# Mutating a minibinder against a Pedobacter AraC/XylS-type domain

The target is an HTH araC/xylS-type domain-containing protein from an unclassified Pedobacter.

Target sequence: MVLFKDHDVIGKLMDLIEVHFREQKNPGFYANQLNMTLWRINRLARIYHQKTVYQLVQDRIHREAELLLRTTLMTAKEIAFEVGVCDPAYFSNCFKRVTGLTPLKYREKTCSSFLTRPSAKGFRP

Starting binder: GERAFRRLVRRLIARAGLTFLSPRELRELEEQLVRYYVEALAAGDDDRPTPDEVAGLVRSYAAERAARNGGSFDPERVERVAEEVFAEARAE

Folding the sequences together gives this model.
Amino acid sequence: MVLFKDHDVIGKLMDLIEVHFREQKNPGFYANQLNMTLWRINRLARIYHQKTVYQLVQDRIHREAELLLRTTLMTAKEIAFEVGVCDPAYFSNCFKRVTGLTPLKYREKTCSSFLTRPSAKGFRP
Amino acid sequence: GERAFRRLVRRLIARAGLTFLSPRELRELEEQLVRYYVEALAAGDDDRPTPDEVAGLVRSYAAERAARNGGSFDPERVERVAEEVFAEARAE
Repeated sequence: MVLFKDHDVIGKLMDLIEVHFREQKNPGFYANQLNMTLWRINRLARIYHQKTVYQLVQDRIHREAELLLRTTLMTAKEIAFEVGVCDPAYFSNCFKRVTGLTPLKYREKTCSSFLTRPSAKGFRP
Repeated sequence: GERAFRRLVRRLIARAGLTFLSPRELRELEEQLVRYYVEALAAGDDDRPTPDEVAGLVRSYAAERAARNGGSFDPERVERVAEEVFAEARAE
């Protein structure tokens, strides 16, 4: 049974993920912030999003990585660190698993017409 | 019960290729997984942790430690082993 206040809780979870996904990957952090057990918040996440809290955080990280690839010239290593993933190889492997493309190929496919290079040798900040 | 679940978790941890974790970290992971099971029991419904949920918790813990202390693991191996140990437990 899904209560009205359970809907409010899942919205608060999504807000917390938006604020903290770069530095807080641990689902326990989110459960603690909501004053709930991890079991209960995972049950709600499954009902509303068909995912665990961990998966929701990973989805947000992935969406940020896609955005940075489309809108900047940051390298995959720089993007990994920006989204809080310390191992660039791990980041690139996970990205390819989700999209079917390496970060480089993803960028080439989706953003080449929107980026201009200020010079032959630099990234634009 | 809880004893059977702890045995399942120990088999998962032993087979998942988490050798970069210290003995203390492996015990912490075991206790987090058992706590998750106890929370499910305390909720008073019939639902119990699934392989996907347990694998996700293992992956979350391992990834956080790799991020802080270095190390690596195969997330797909964690998922495969979780499915295997749950299937073995059902057959028992």

All structures and effects on binding described here are computed, and none has been tested experimentally.

## Around the target's Leu38, Trp39 and Asn26

Problem 1. Does p.Leu57Tyr + p.Glu64Ala improve complementarity with the target?

Solution. No, predicted binding worsens sharply. In the starting binder's helix 3, Leu57 packs against the target's Leu38 and Glu64 hydrogen-bonds to its Asn26. The variant cannot be placed reliably. Tyrosine may crowd Leu38, but this round cannot separate the mutations.

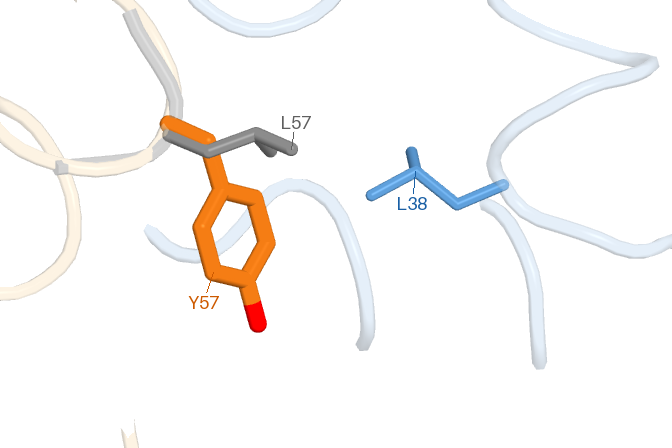
p.Leu57Tyr beside the target's Leu38, overlaid on the earlier pose, with the old side chain gray, the new one orange and the target blue. The close-ups each come from a single predicted structure, whose polar contacts are dashed; a bond that most other predictions lack is treated as absent in the text.

Problem 2. Comment on whether p.Asp47Phe favours or disfavours binding.

Solution. It strongly disfavours predicted binding. Both side chains at this loop position touch the target's Trp39, and the binder's Asp45 now does too, but its Glu39 loses hydrogen bonds to the target backbone. The target's Arg43 and Arg46 lie nearby, so an acid probably fits better than a hydrophobic ring.

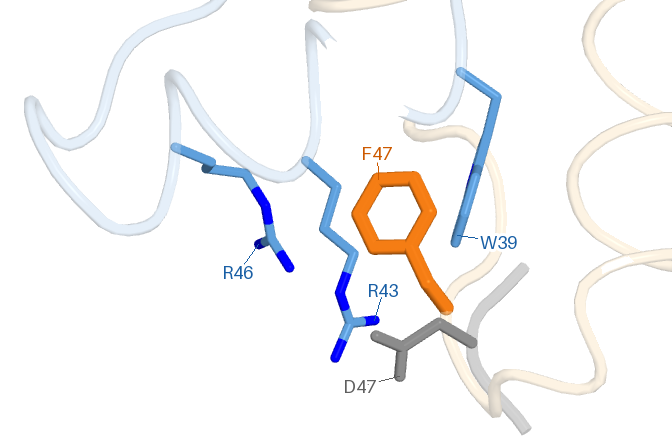
p.Asp47Phe with the target's Trp39, Arg43 and Arg46.

Problem 3. Does the p.Tyr36Glu variant bind more tightly than the current lead?

Solution. No, binding is expected to be far weaker. Tyr36, in binder helix 2, rests on the target's Leu38 and Trp39 and hydrogen-bonds to its Asn42. With glutamate, no dependable binding mode emerges, plausibly because a charge replaces a ring on a hydrophobic surface.

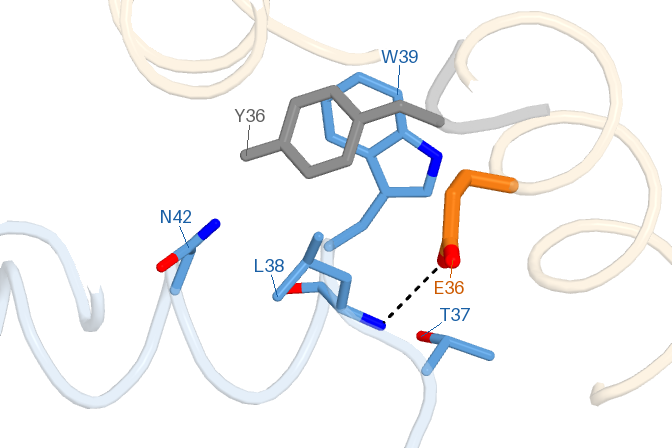
p.Tyr36Glu with the target's Thr37, Leu38, Trp39 and Asn42.

Problem 4. Which direction does binding move with p.Ala67Arg?

Solution. Nowhere; the prediction stays about flat. Alanine in helix 3 only grazes the target's Cys86, whereas arginine packs against it. The binder's Asp45 and Arg59 also gain hydrogen bonds to the target's Trp39 and Tyr90, respectively. These additions bring no clear benefit, and alanine stays.

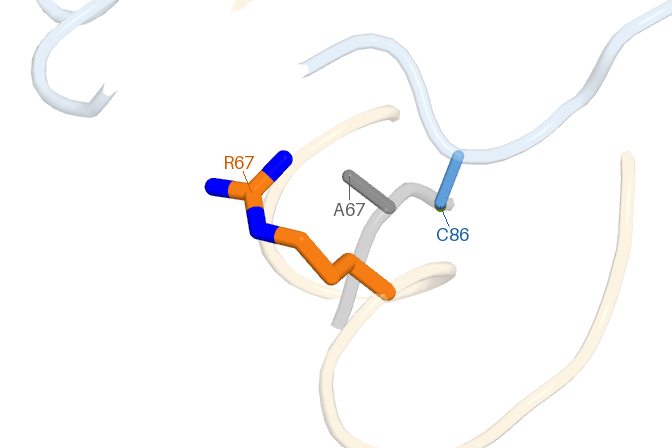
p.Ala67Arg with the target's Cys86.

Problem 5. Does p.Asp47His compromise recognition of the target?

Solution. Yes, modelled recognition suffers badly. Aspartate lies against the target's Trp39, but histidine leaves the binder's placement uncertain. Like phenylalanine, it adds bulk and removes a negative charge near the target's arginines, and either could be costly.

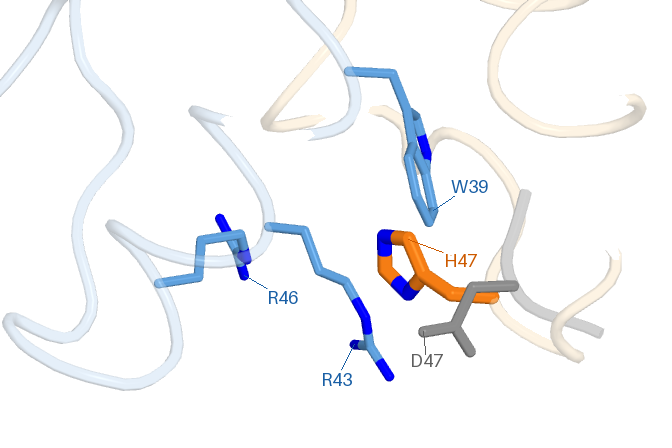
p.Asp47His with the target's Trp39, Arg43 and Arg46.

Problem 6. Does p.Glu64Asp improve complementarity at the interface?

Solution. No, predicted binding is about unchanged. The shorter acid loses the hydrogen bond to the target's Asn26. Elsewhere, the binder's Asp52, Glu53 and Arg59 gain contacts with the target's Gln55, Thr52 and Tyr90, respectively. The lost bond seems dispensable or compensated. Glu64 remains.

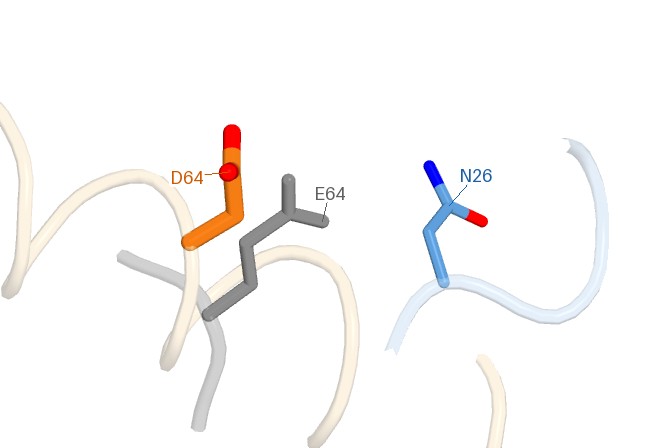
p.Glu64Asp with the target's Asn26.

Problem 7. Comment on whether p.Tyr36Gln favours or disfavours binding.

Solution. It heavily disfavours computed binding, and no reliable complex forms. Glutamine is neutral and could still hydrogen-bond to the target's Asn42, yet it fares as poorly as glutamate. This suggests that tyrosine's ring against the target's Leu38 and Trp39 is what both lack.

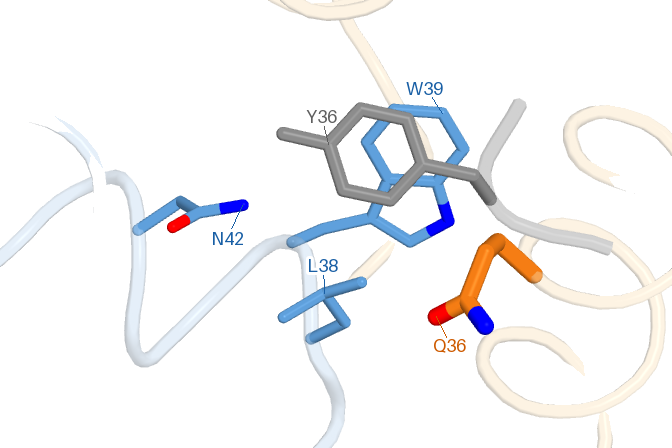
p.Tyr36Gln with the target's Leu38, Trp39 and Asn42.

## Helix 3 and its surroundings

Problem 8. Does the p.Ser60Tyr variant bind more tightly than the current lead?

Solution. Yes, it is predicted to bind more tightly and becomes the current lead. Serine in helix 3 touches the target's Pro27 and Tyr54. Tyrosine keeps both and reaches Lys25 and Asn26 in the adjoining target loop, probably covering surface that serine leaves bare. The binder's Glu53 also meets the target's Thr52.

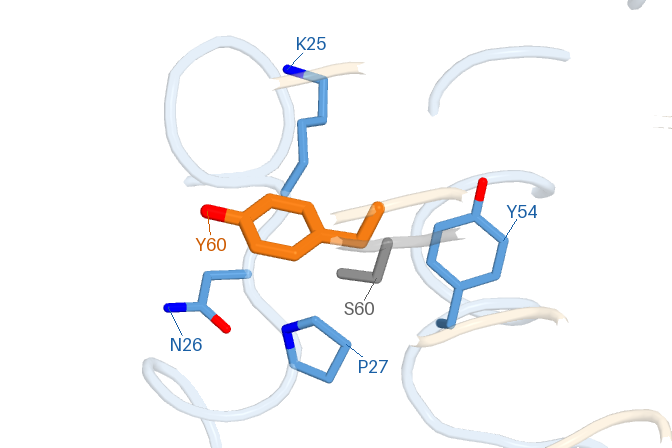
p.Ser60Tyr with the target's Lys25, Asn26, Pro27 and Tyr54.

Problem 9. Which direction does binding move with p.Ala67Gln?

Solution. Downward, in the prediction. In the current lead alanine already packs on the target's Cys86, as glutamine does, but the binder's Phe73 now loses the target's Tyr90. That loss may matter. Size alone is a doubtful explanation, since arginine is tolerated in the starting binder.

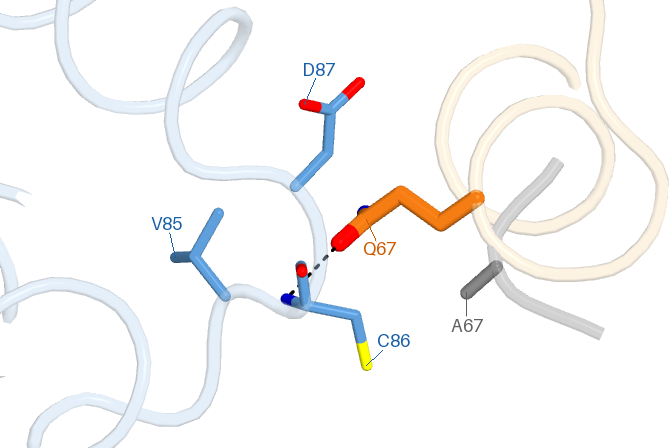
p.Ala67Gln with the target's Val85, Cys86 and Asp87.

Problem 10. Does p.Arg24Glu + p.Glu53Asp compromise recognition of the target?

Solution. No, predicted recognition improves, and both mutations join the current lead. Position 24 in helix 2 makes no lasting target contact before or after. Asp53 in helix 3 keeps the salt bridge to the target's Arg46 but gives up its Thr52. The binder's Asp47 now also pairs with Arg46, while its Asp45 engages the target's Trp39 and Arg43. A better-seated acidic loop or a more negative binder could explain the gain; neither mutation can be credited alone.

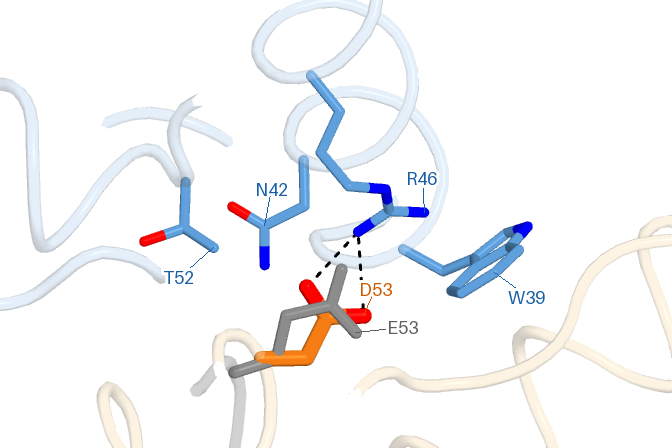
p.Glu53Asp with the target's Trp39, Asn42, Arg46 and Thr52.

Problem 11. Does p.Tyr60Ser improve complementarity with the target?

Solution. No, modelled binding worsens greatly. Serine retains the target's Tyr54 but loses its Lys25, Asn26 and Pro27. The new contacts of the binder's Asp45 and Asp47 also vanish, suggesting that the ring steadies distant parts of the interface.

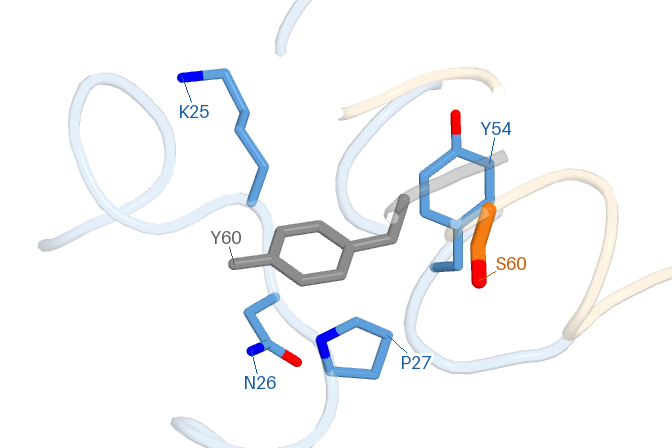
p.Tyr60Ser with the target's Lys25, Asn26, Pro27 and Tyr54.

Problem 12. Comment on whether p.Phe73Leu + p.Pro75Ser favours or disfavours binding.

Solution. The pair disfavours predicted binding. Phe73, in a loop, and Pro75, in helix 4, both pack against the target's Tyr90. Leucine keeps that contact, while serine hydrogen-bonds instead. Among other shifts, the binder's Thr50 leaves the target's Arg46, and its Arg59 approaches the like-charged target Arg97. Rings may suit Tyr90 better, though the individual effects are unresolved.

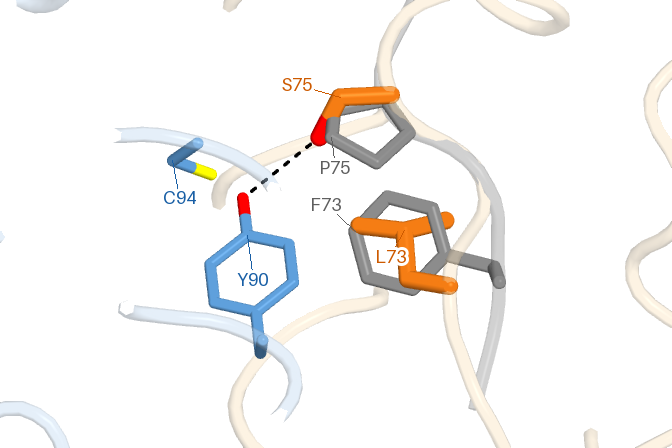
p.Phe73Leu + p.Pro75Ser with the target's Tyr90 and Cys94.

Problem 13. Does the p.Tyr60Leu variant bind more tightly than the current lead?

Solution. No, expected binding is much weaker, with no trustworthy arrangement of the complex. Hydrophobicity alone appears insufficient: branched leucine presumably cannot span the target's Lys25, Asn26, Pro27 and Tyr54 as a flat ring does.

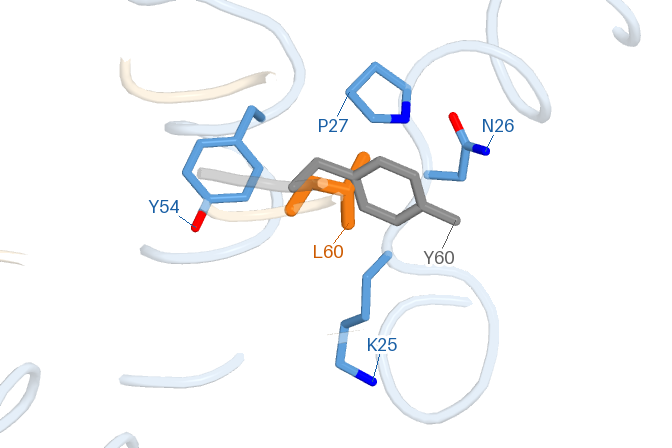
p.Tyr60Leu with the target's Lys25, Asn26, Pro27 and Tyr54.

Problem 14. Which direction does binding move with p.Asn69Gln?

Solution. Nowhere; computed binding is about level. Neither amide at this helix 3 position engages the target consistently, so the extra length probably has nothing to act on. Asn69 stays.

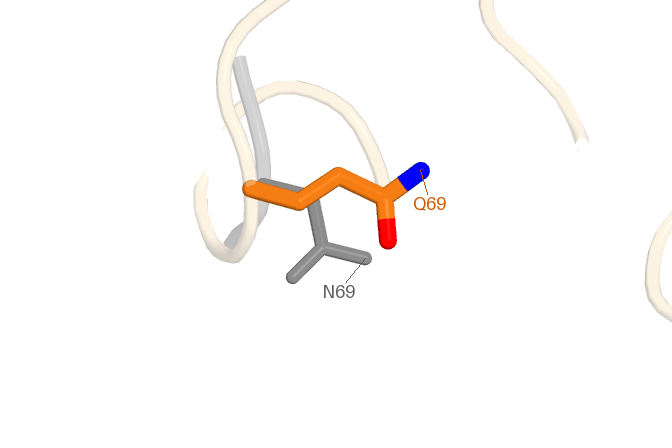
p.Asn69Gln, with no target residue close enough to draw.

## Around the target's Arg97, Tyr54, Arg46 and Thr37

Problem 15. Does p.Glu76Trp compromise recognition of the target?

Solution. No, recognition is predicted to improve, and this variant becomes the current lead. Glutamate in helix 4 packs and forms a salt bridge with the target's Arg97. Tryptophan gives up the charge pair but lies against both Arg97 and the target's Cys94. Its broad ring likely gains more from packing than an exposed salt bridge provides.

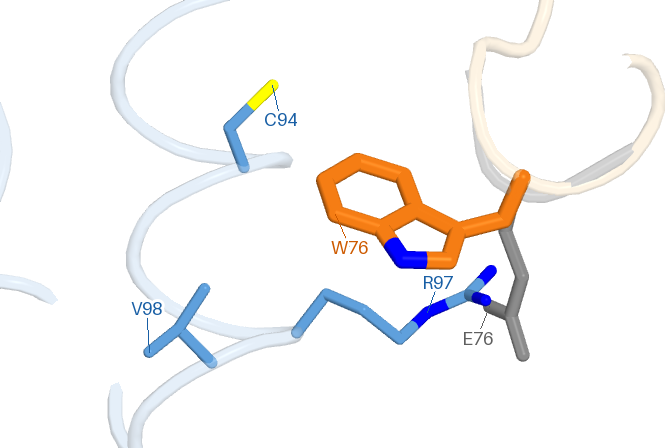
p.Glu76Trp with the target's Cys94, Arg97 and Val98.

Problem 16. Does p.Tyr60Phe improve complementarity at the interface?

Solution. No, predicted binding is essentially unchanged. Phenylalanine covers the same target residues as tyrosine, while the binder's Trp76 shifts from the target's Cys94 to its Val98. The ring seems to matter more than the hydroxyl. Tyr60 is retained.

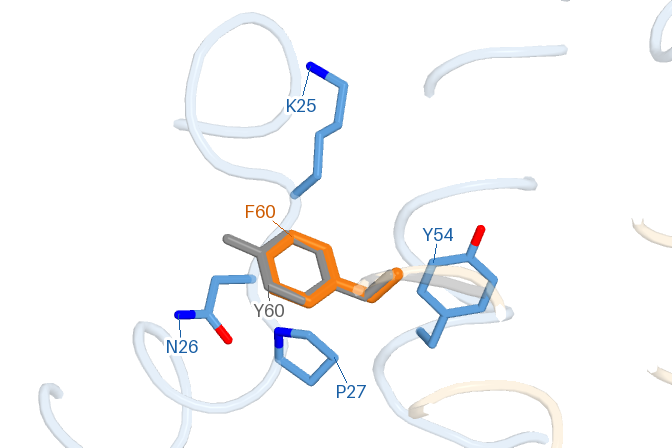
p.Tyr60Phe with the target's Lys25, Asn26, Pro27 and Tyr54.

Problem 17. Comment on whether p.Tyr60Val + p.Trp76Glu favours or disfavours binding.

Solution. The pair strongly disfavours modelled binding. Valine misses the target's Lys25, and glutamate touches its Arg97 but not Cys94. The binder's Asp47 and Thr50 also release the target's Arg46, and its Phe73 leaves the target's Tyr90. Earlier rounds suggest that both missing rings contribute, in unknown shares.

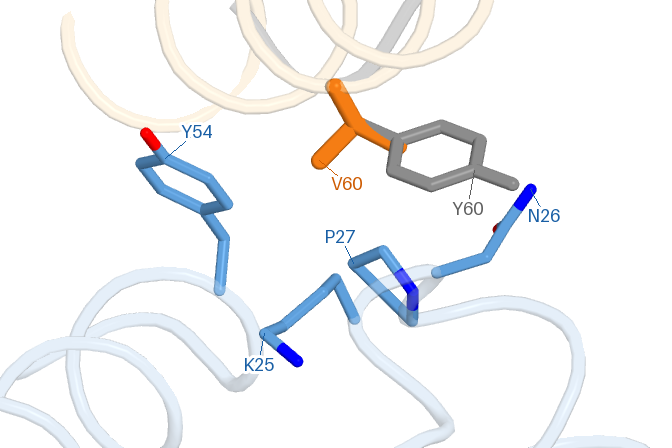
p.Tyr60Val with the target's Lys25, Asn26, Pro27 and Tyr54.

Problem 18. Does the p.Asp53Asn variant bind more tightly than the current lead?

Solution. No, predicted binding is far weaker, and the binder has no well-defined position. Asparagine resembles aspartate in shape but cannot form its salt bridge with the target's Arg46. Since glutamate also makes that bridge, charge appears to be the requirement.

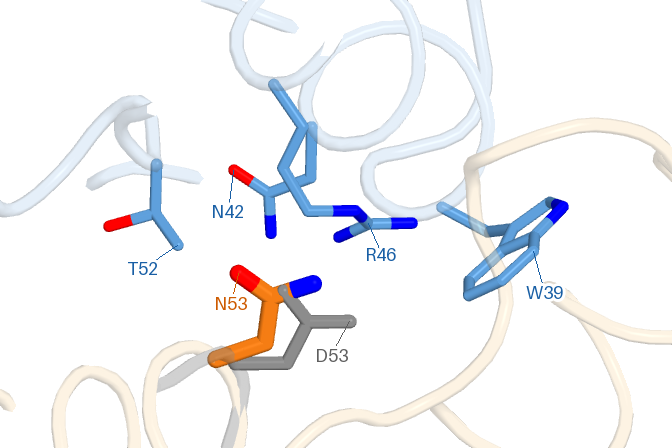
p.Asp53Asn, overlaid on the earlier pose, with the target's Trp39, Asn42, Arg46 and Thr52.

Problem 19. Which direction does binding move with p.Glu39Arg?

Solution. Nowhere; the estimate hardly moves. Glutamate in helix 2 packs on the target's Thr37 and hydrogen-bonds to its Trp39 backbone, whereas arginine merely brushes Thr37. The binder's Tyr36 trades the target's Asn42 for Gly28, and its Asp45 trades the target's Trp39 and Arg43 for Thr37. This rearrangement may offset the losses. Glu39 stays.

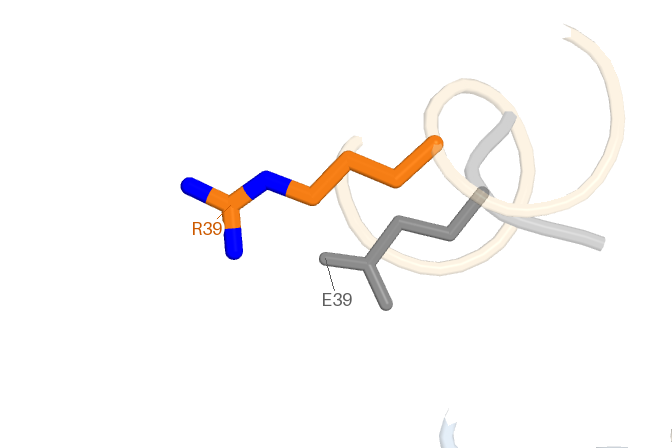
p.Glu39Arg, with the old binder overlaid on the new pose and no target residue close enough to draw.

## The interface as a whole

The best design comes from round 15 and carries p.Arg24Glu + p.Glu53Asp + p.Ser60Tyr + p.Glu76Trp. Its interface is confidently modelled, and its predicted binding is far better than the starting binder's.

Final binder: GERAFRRLVRRLIARAGLTFLSPEELRELEEQLVRYYVEALAAGDDDRPTPDDVAGLVRYYAAERAARNGGSFDPWRVERVAEEVFAEARAE

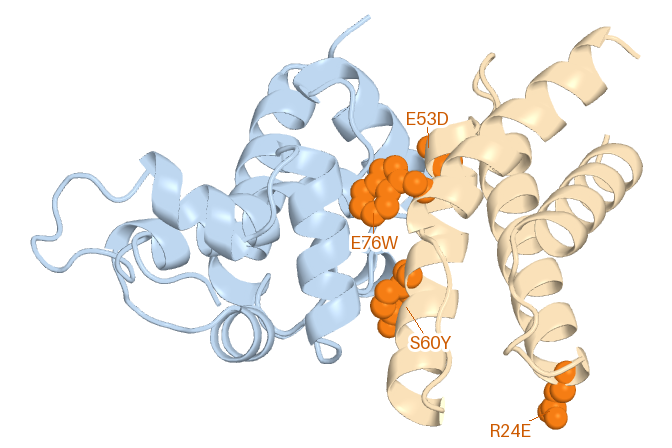
The final complex, with the target pale blue, the binder pale orange and side chains that differ from the start as orange spheres.

The predictions favour aromatic side chains at separate sites: Tyr36 against the target's Leu38 and Trp39, tyrosine or phenylalanine at binder position 60 across the target's Lys25, Asn26, Pro27 and Tyr54, and Trp76 against its Cys94 and Arg97. They also favour acids at binder positions 47 and 53, facing the target's Arg43 and Arg46. Keeping the binder's Leu57 on the target's Leu38, and its Phe73 and Pro75 on the target's Tyr90, looks prudent, though the evidence comes from paired mutations.

Binder positions 39, 64 and 69 tolerate the single mutations tried. The predictions argue against glutamate or glutamine at 36, rings at 47, a neutral amide at 53, small or aliphatic side chains at 60, and glutamine at 67.